Reading the interface of a minibinder against an iron-sulfur cluster biosynthesis protein

The starting design is an 87-residue minibinder that finds no well-defined position on its target, an iron-sulfur cluster biosynthesis protein from Actinomycetes. All structures and binding outcomes here are computed predictions, not measurements.

Target sequence: MLVLTPAAVEAVRAVTSAPNIPESAGLRIGSSGDGQGTLQLSAAEQPSEGDQVVEGEGARVFLEPRVADFLDNKTLDVQLDEQGTAHFLLLDQA

Starting binder sequence: SSRELAEEFLEELREVLRENFPEETAERYYKEVLEAVRGENIFFHYNGGVSLSVVEGEDKKTVVWSFQLFDKNGNVIKRKRIEFPKQ

Co-folded model of the target and the binder:
Amino acid sequence: MLVLTPAAVEAVRAVTSAPNIPESAGLRIGSSGDGQGTLQLSAAEQPSEGDQVVEGEGARVFLEPRVADFLDNKTLDVQLDEQGTAHFLLLDQA
Amino acid sequence: SSRELAEEFLEELREVLRENFPEETAERYYKEVLEAVRGENIFFHYNGGVSLSVVEGEDKKTVVWSFQLFDKNGNVIKRKRIEFPKQ
Repeated sequence: MLVLTPAAVEAVRAVTSAPNIPESAGLRIGSSGDGQGTLQLSAAEQPSEGDQVVEGEGARVFLEPRVADFLDNKTLDVQLDEQGTAHFLLLDQA
Repeated sequence: SSRELAEEFLEELREVLRENFPEETAERYYKEVLEAVRGENIFFHYNGGVSLSVVEGEDKKTVVWSFQLFDKNGNVIKRKRIEFPKQ
């Protein structure tokens, strides 16, 4: 199962905390196209049909079905750059 | 202009990708960068080593593009950042 670090939990919550964003919102991880291994991350107000939902501590992540198995052994982490901008990365669980 | 600065920045990113990945992979990642910057208020594409964040600046008067290239252990190999006034 995809695991979020504490930094990722905070970043996902921050992404979905804007005043106009519903409480059901989360970060969606999907495939960008027919290519292999390329993923897109975006804010979504709700999961799409068939998405797997990973939830904890007010952070919600929606996994497109085509990438859910690939993500099952990954950790979602976040690193901030020198200016405080969040950068998401996927690490192997091990 | 902001448009000209953005175009120059993207060309520099394309070259960084070409220096770090086989040509077919670099061009595929570059297409993902272009899609990310065209999707307003979109987070970044991530593919195991490339991150682009497209965000608003603190006072919401600017747009920031922040690019990082990571190795397999999550260490940053390269970073590039540019900030534009909003229209």

Each mutant is made from the best design so far and compared with it.

What happens when Y46L exchanges a tyrosine in the binder's first strand for leucine? Predicted binding is greatly improved, and the replacement is kept. The binder now takes a definite position, with L46 resting against target T38. This spot may prefer a wholly nonpolar side chain to one ending in a hydroxyl.

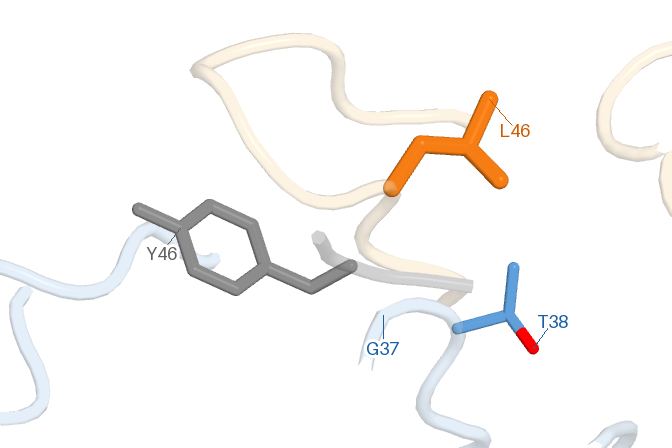
Y46L near target G37 and T38, with the old binder overlaid on the new pose; the old side chain is gray, the new one orange and the target blue. The close-ups each come from a single predicted structure, whose polar contacts are dashed; the text follows the consensus of the predictions, so the two can differ.

Can the same strand do without a ring, as in F44A? Computed binding drops sharply. Binder F44 lies against target S32, T38, L39 and Q40, whereas the alanine mutant cannot be placed reliably. A methyl group probably covers too little of that surface.

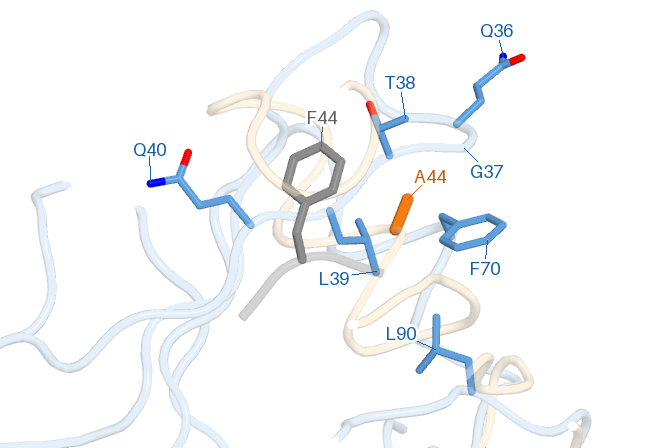
F44A overlaid on the earlier pose, near target T38, L39 and Q40.

What about the polar amide of F44N? This mutant also ranks far worse and has no settled position. Asparagine is larger than alanine, but it seems no substitute for the broad, nonpolar face that phenylalanine presents to the target. F44 stays.

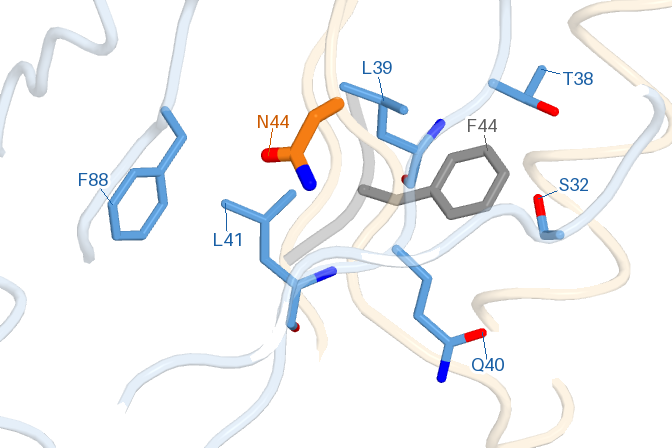
F44N overlaid on the earlier pose, near target S32, T38, L39 and Q40.

How does N47P fare in the loop after that strand? It is predicted to boost binding and is carried forward. Binder N47 makes a backbone hydrogen bond with target G37. Proline, which has no backbone NH, gives up that bond and nestles against G37 and T38, while binder F70 gains contact with target H87. The added packing or a stiffer loop may outweigh the lost bond.

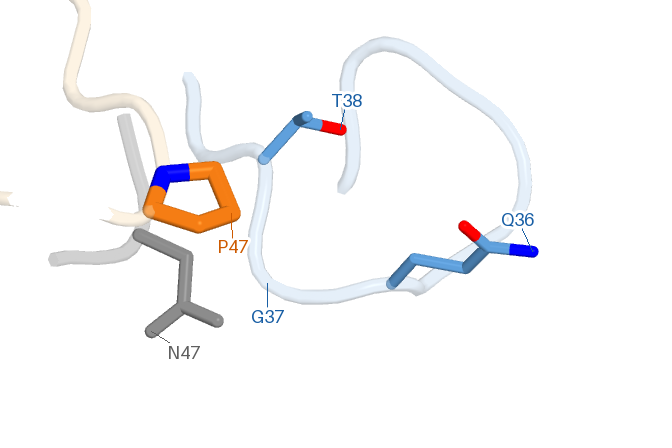
N47P beside target Q36, G37 and T38.

What does F70V do in the third strand? Predicted affinity is much lower, so F70 remains. Its ring spans target Q79, H87 and L89, while valine only grazes Q79 and L89. Binder R28, R79 and R81 pick up contacts with target Q36, D81 and T85, respectively, but these apparently cannot make up for the ring's reach.

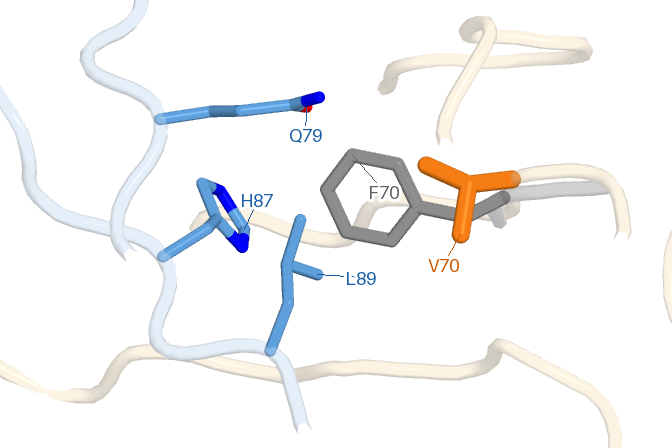
F70V with target Q79, H87 and L89.

Does shortening another third-strand residue, through Q68S, make a difference? Predicted binding is essentially unchanged, and Q68 is retained. Both side chains touch target H87, and serine adds a hydrogen bond to it. Binder R79 also meets target D81, and binder R81 bonds to target T85. Extra contacts evidently need not add up to a better design.

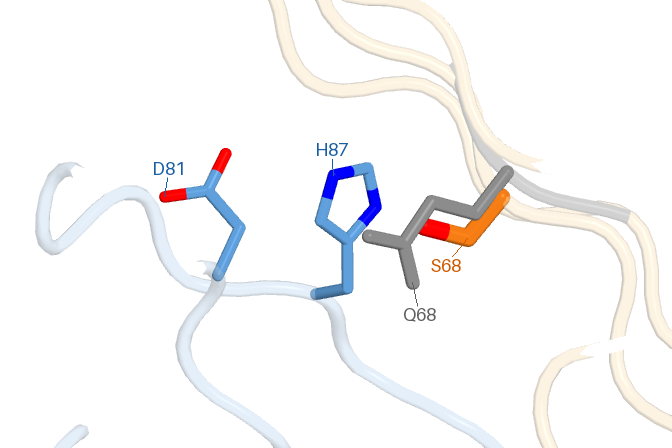
Q68S with target D81 and H87.

In the fourth strand, what follows from R81H? Computed binding goes down, and the arginine stays. Binder R81 forms a salt bridge with target D81 and leans on Q83. Histidine keeps the Q83 contact but offers D81 only a hydrogen bond, and binder S66 adds another. Since histidine is mostly neutral, the lost charge pairing is the likely cost.

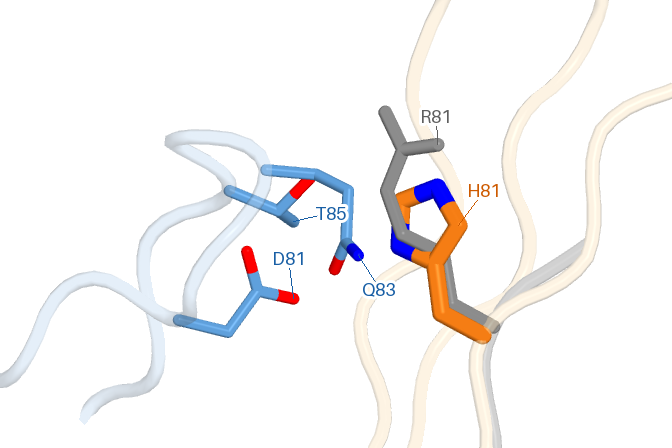
R81H with target D81, Q83 and T85.

What is the effect of S66T, which adds a methyl group in the third strand? Predicted binding is greatly reduced. Binder S66 hydrogen-bonds to target H87, but with threonine the whole binder's placement becomes uncertain. The hydroxyl is still there, so the branch may crowd the site or turn that hydroxyl away.

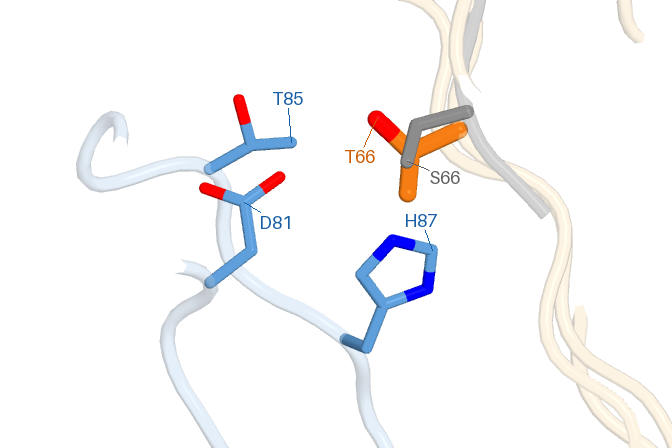
S66T overlaid on the earlier pose, near target D81, T85 and H87.

How does the loop respond to a charge, with P47E? The mutant ranks about the same, and proline stays. Glutamate touches target G37 and restores the backbone hydrogen bond to it, but loses the contact with T38. Asparagine makes the same contacts, so these do not explain why glutamate matches proline.

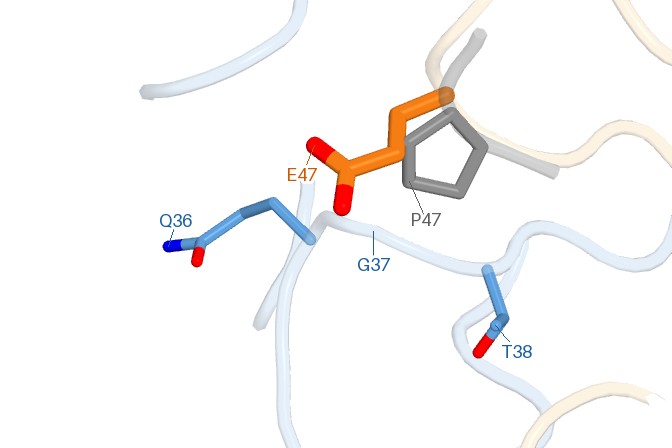
P47E beside target Q36, G37 and T38.

What comes of trading one hydrophobic residue for another in the first strand, with F43I? Computed binding falls steeply. Binder F43 sits among target V15, L41, A86 and F88, and its backbone hydrogen-bonds to that of L41. With isoleucine, no dependable arrangement emerges. This nonpolar patch seems to need the length and flat shape of the ring.

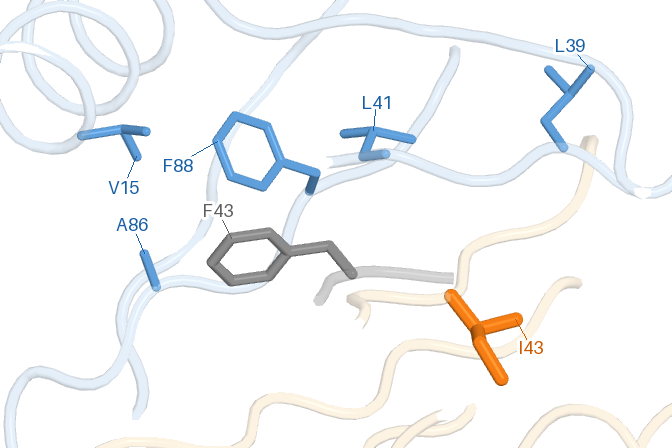
F43I with target V15, L39, L41, A86 and F88.

Further along that strand, how does L46F compare? Predicted affinity is higher, making this the best design so far. Both residues lie against target T38, so the ring may simply cover it more fully. Phenylalanine differs from the original tyrosine only in lacking a hydroxyl, which suggests that this group, and not the ring, is what suits the site poorly.

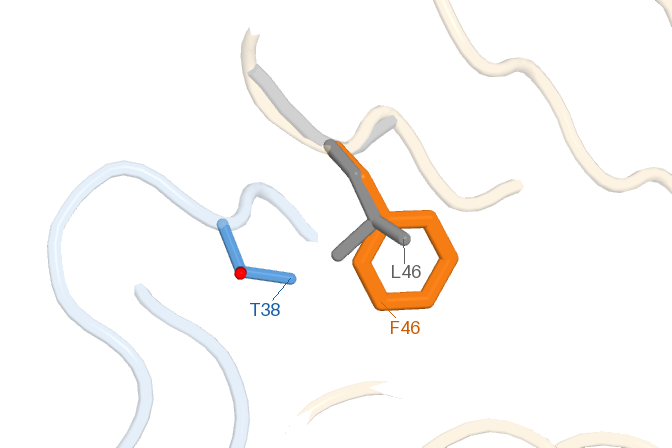
L46F beside target T38.

With F46 in place, what does the reversal P47N bring? It is predicted to diminish binding, so proline is kept. Asparagine still touches target G37 and regains the backbone hydrogen bond, yet binder F70 parts from target H87. This mirrors the earlier exchange and suggests that the loop influences packing elsewhere in the interface.

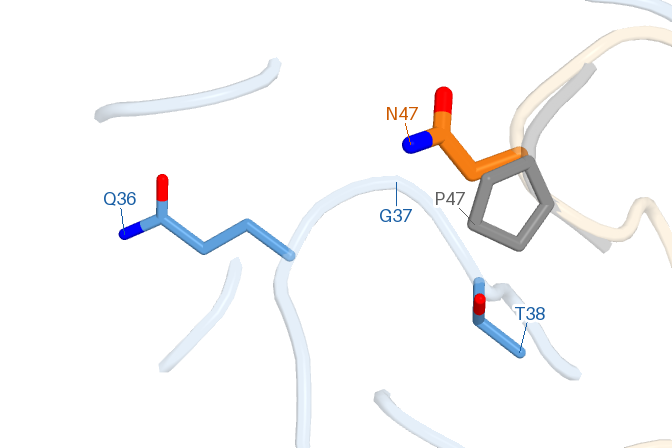
P47N beside target Q36, G37 and T38.

What if L52G removes a side chain from the second strand? The mutant ranks far worse. Binder L52 only brushes target H87, and glycine makes no lasting contact. Elsewhere, binder F43 loses target V15 and binder F44 loses target S32 and Q40, although binder S66 gains a hydrogen bond to target D81. Leucine probably supports the binder's own sheet, which flexible glycine would loosen.

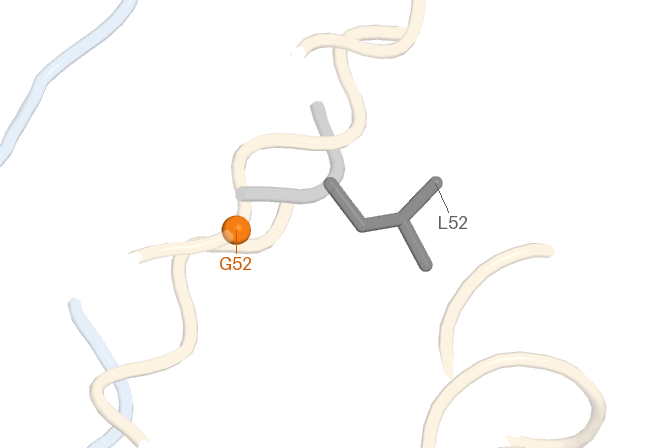
L52G with the old binder overlaid on the new pose and no target residue near enough to draw.

Can the long, charged side chain introduced by F44K stand in for a ring? Predicted binding is much reduced. Binder F44 contacts target S32 and Q40 in the best design so far. Lysine touches Q40 and hydrogen-bonds to it, but S32 is left behind, and binder F70 again loses target H87. As with alanine and asparagine, the missing aromatic face is a plausible cause.

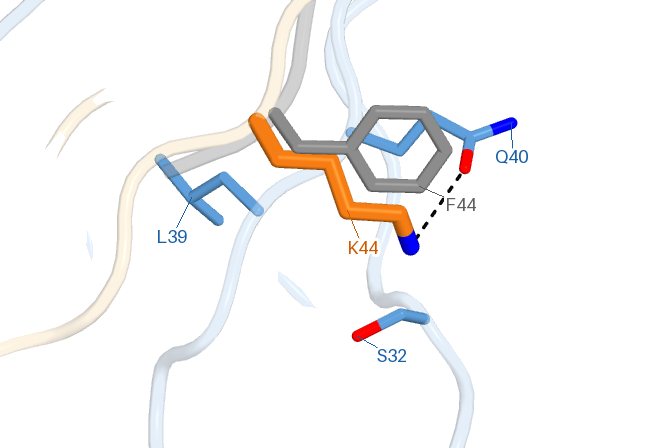
F44K with target S32, L39 and Q40.

How does the second strand take an added ring, in S51Y? Computed binding goes far down. Binder S51 fits against target H87 and hydrogen-bonds to it, while the tyrosine mutant has no clear docking position. There is probably too little room here for so large a side chain.

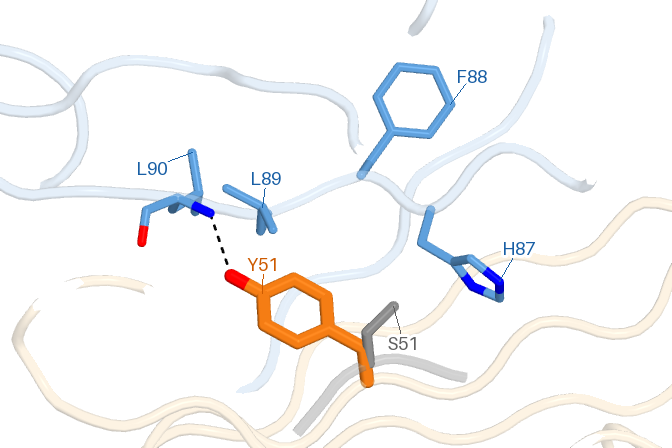
S51Y with target H87, F88, L89 and L90.

Over in the second helix, what does E32I change? Predicted binding is improved, and the replacement is adopted. Binder E32 hydrogen-bonds to target S32 and touches G33 and T38, but it holds a negative charge near target D34. Isoleucine only skims S32, G33 and T38, and binder S51 gains a hydrogen bond to the backbone of target F88. Relief of charge repulsion may be worth more than the contacts surrendered.

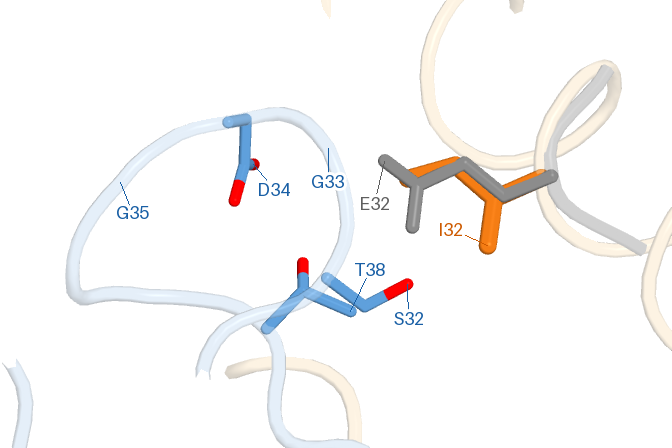
E32I with target S32, G33, D34 and T38.

How does lysine fare in the first strand as F43K? Predicted affinity is far lower, and F43 is retained. The phenylalanine pairs its backbone with target L41 and settles against L41, A86 and F88, whereas the lysine mutant cannot be positioned with confidence. Burying a charge among these nonpolar residues is likely to be costly, on top of losing the ring.

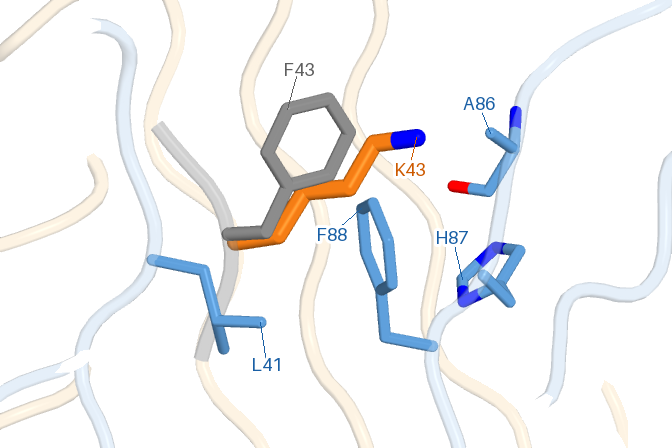
F43K overlaid on the earlier pose, near target L41, A86, H87 and F88.

The best design overall carries E32I/Y46F/N47P. It ranks far better than the start and has a confidently predicted interface.

Its sequence: SSRELAEEFLEELREVLRENFPEETAERYYKIVLEAVRGENIFFHFPGGVSLSVVEGEDKKTVVWSFQLFDKNGNVIKRKRIEFPKQ

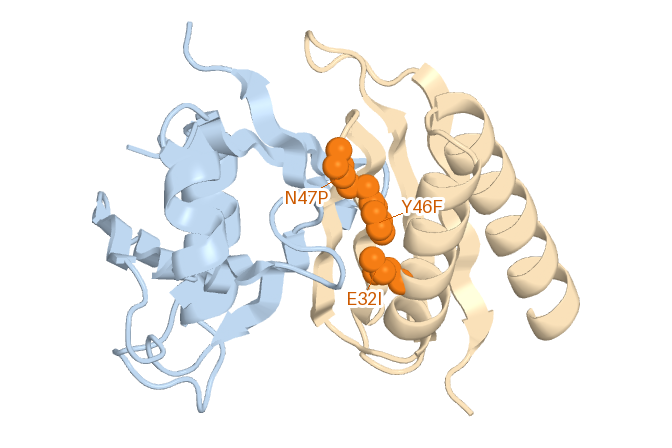
The whole final complex, with the target pale blue, the binder pale orange and the E32I/Y46F/N47P side chains as orange spheres.

The predictions favor a binder whose first strand pairs with the target, through backbone hydrogen bonds from binder F43 to target L41 and from binder H45 to target L39. Phenylalanine is the preferred residue among those tried at four binder positions: 43 against target L41, A86 and F88; 44 against S32 and Q40; 46 against T38; and 70 across Q79, H87 and L89.

Around target H87, they favor small serines at binder positions 51 and 66, while position 68 accepts glutamine or serine. The target's acidic residues are best met by arginine at binder position 81, opposite D81, and an uncharged isoleucine at 32, near D34, which forms a salt bridge with binder R28. Proline or glutamate suits binder position 47, and leucine is worth keeping at 52 even though it hardly meets the target.

The binder choices to avoid, by these predictions, are removing the rings at 43, 44 or 70, tyrosine at 46, asparagine at 47, added bulk at 51 or 66, glycine at 52, histidine at 81, and a negative charge at 32 beside target D34.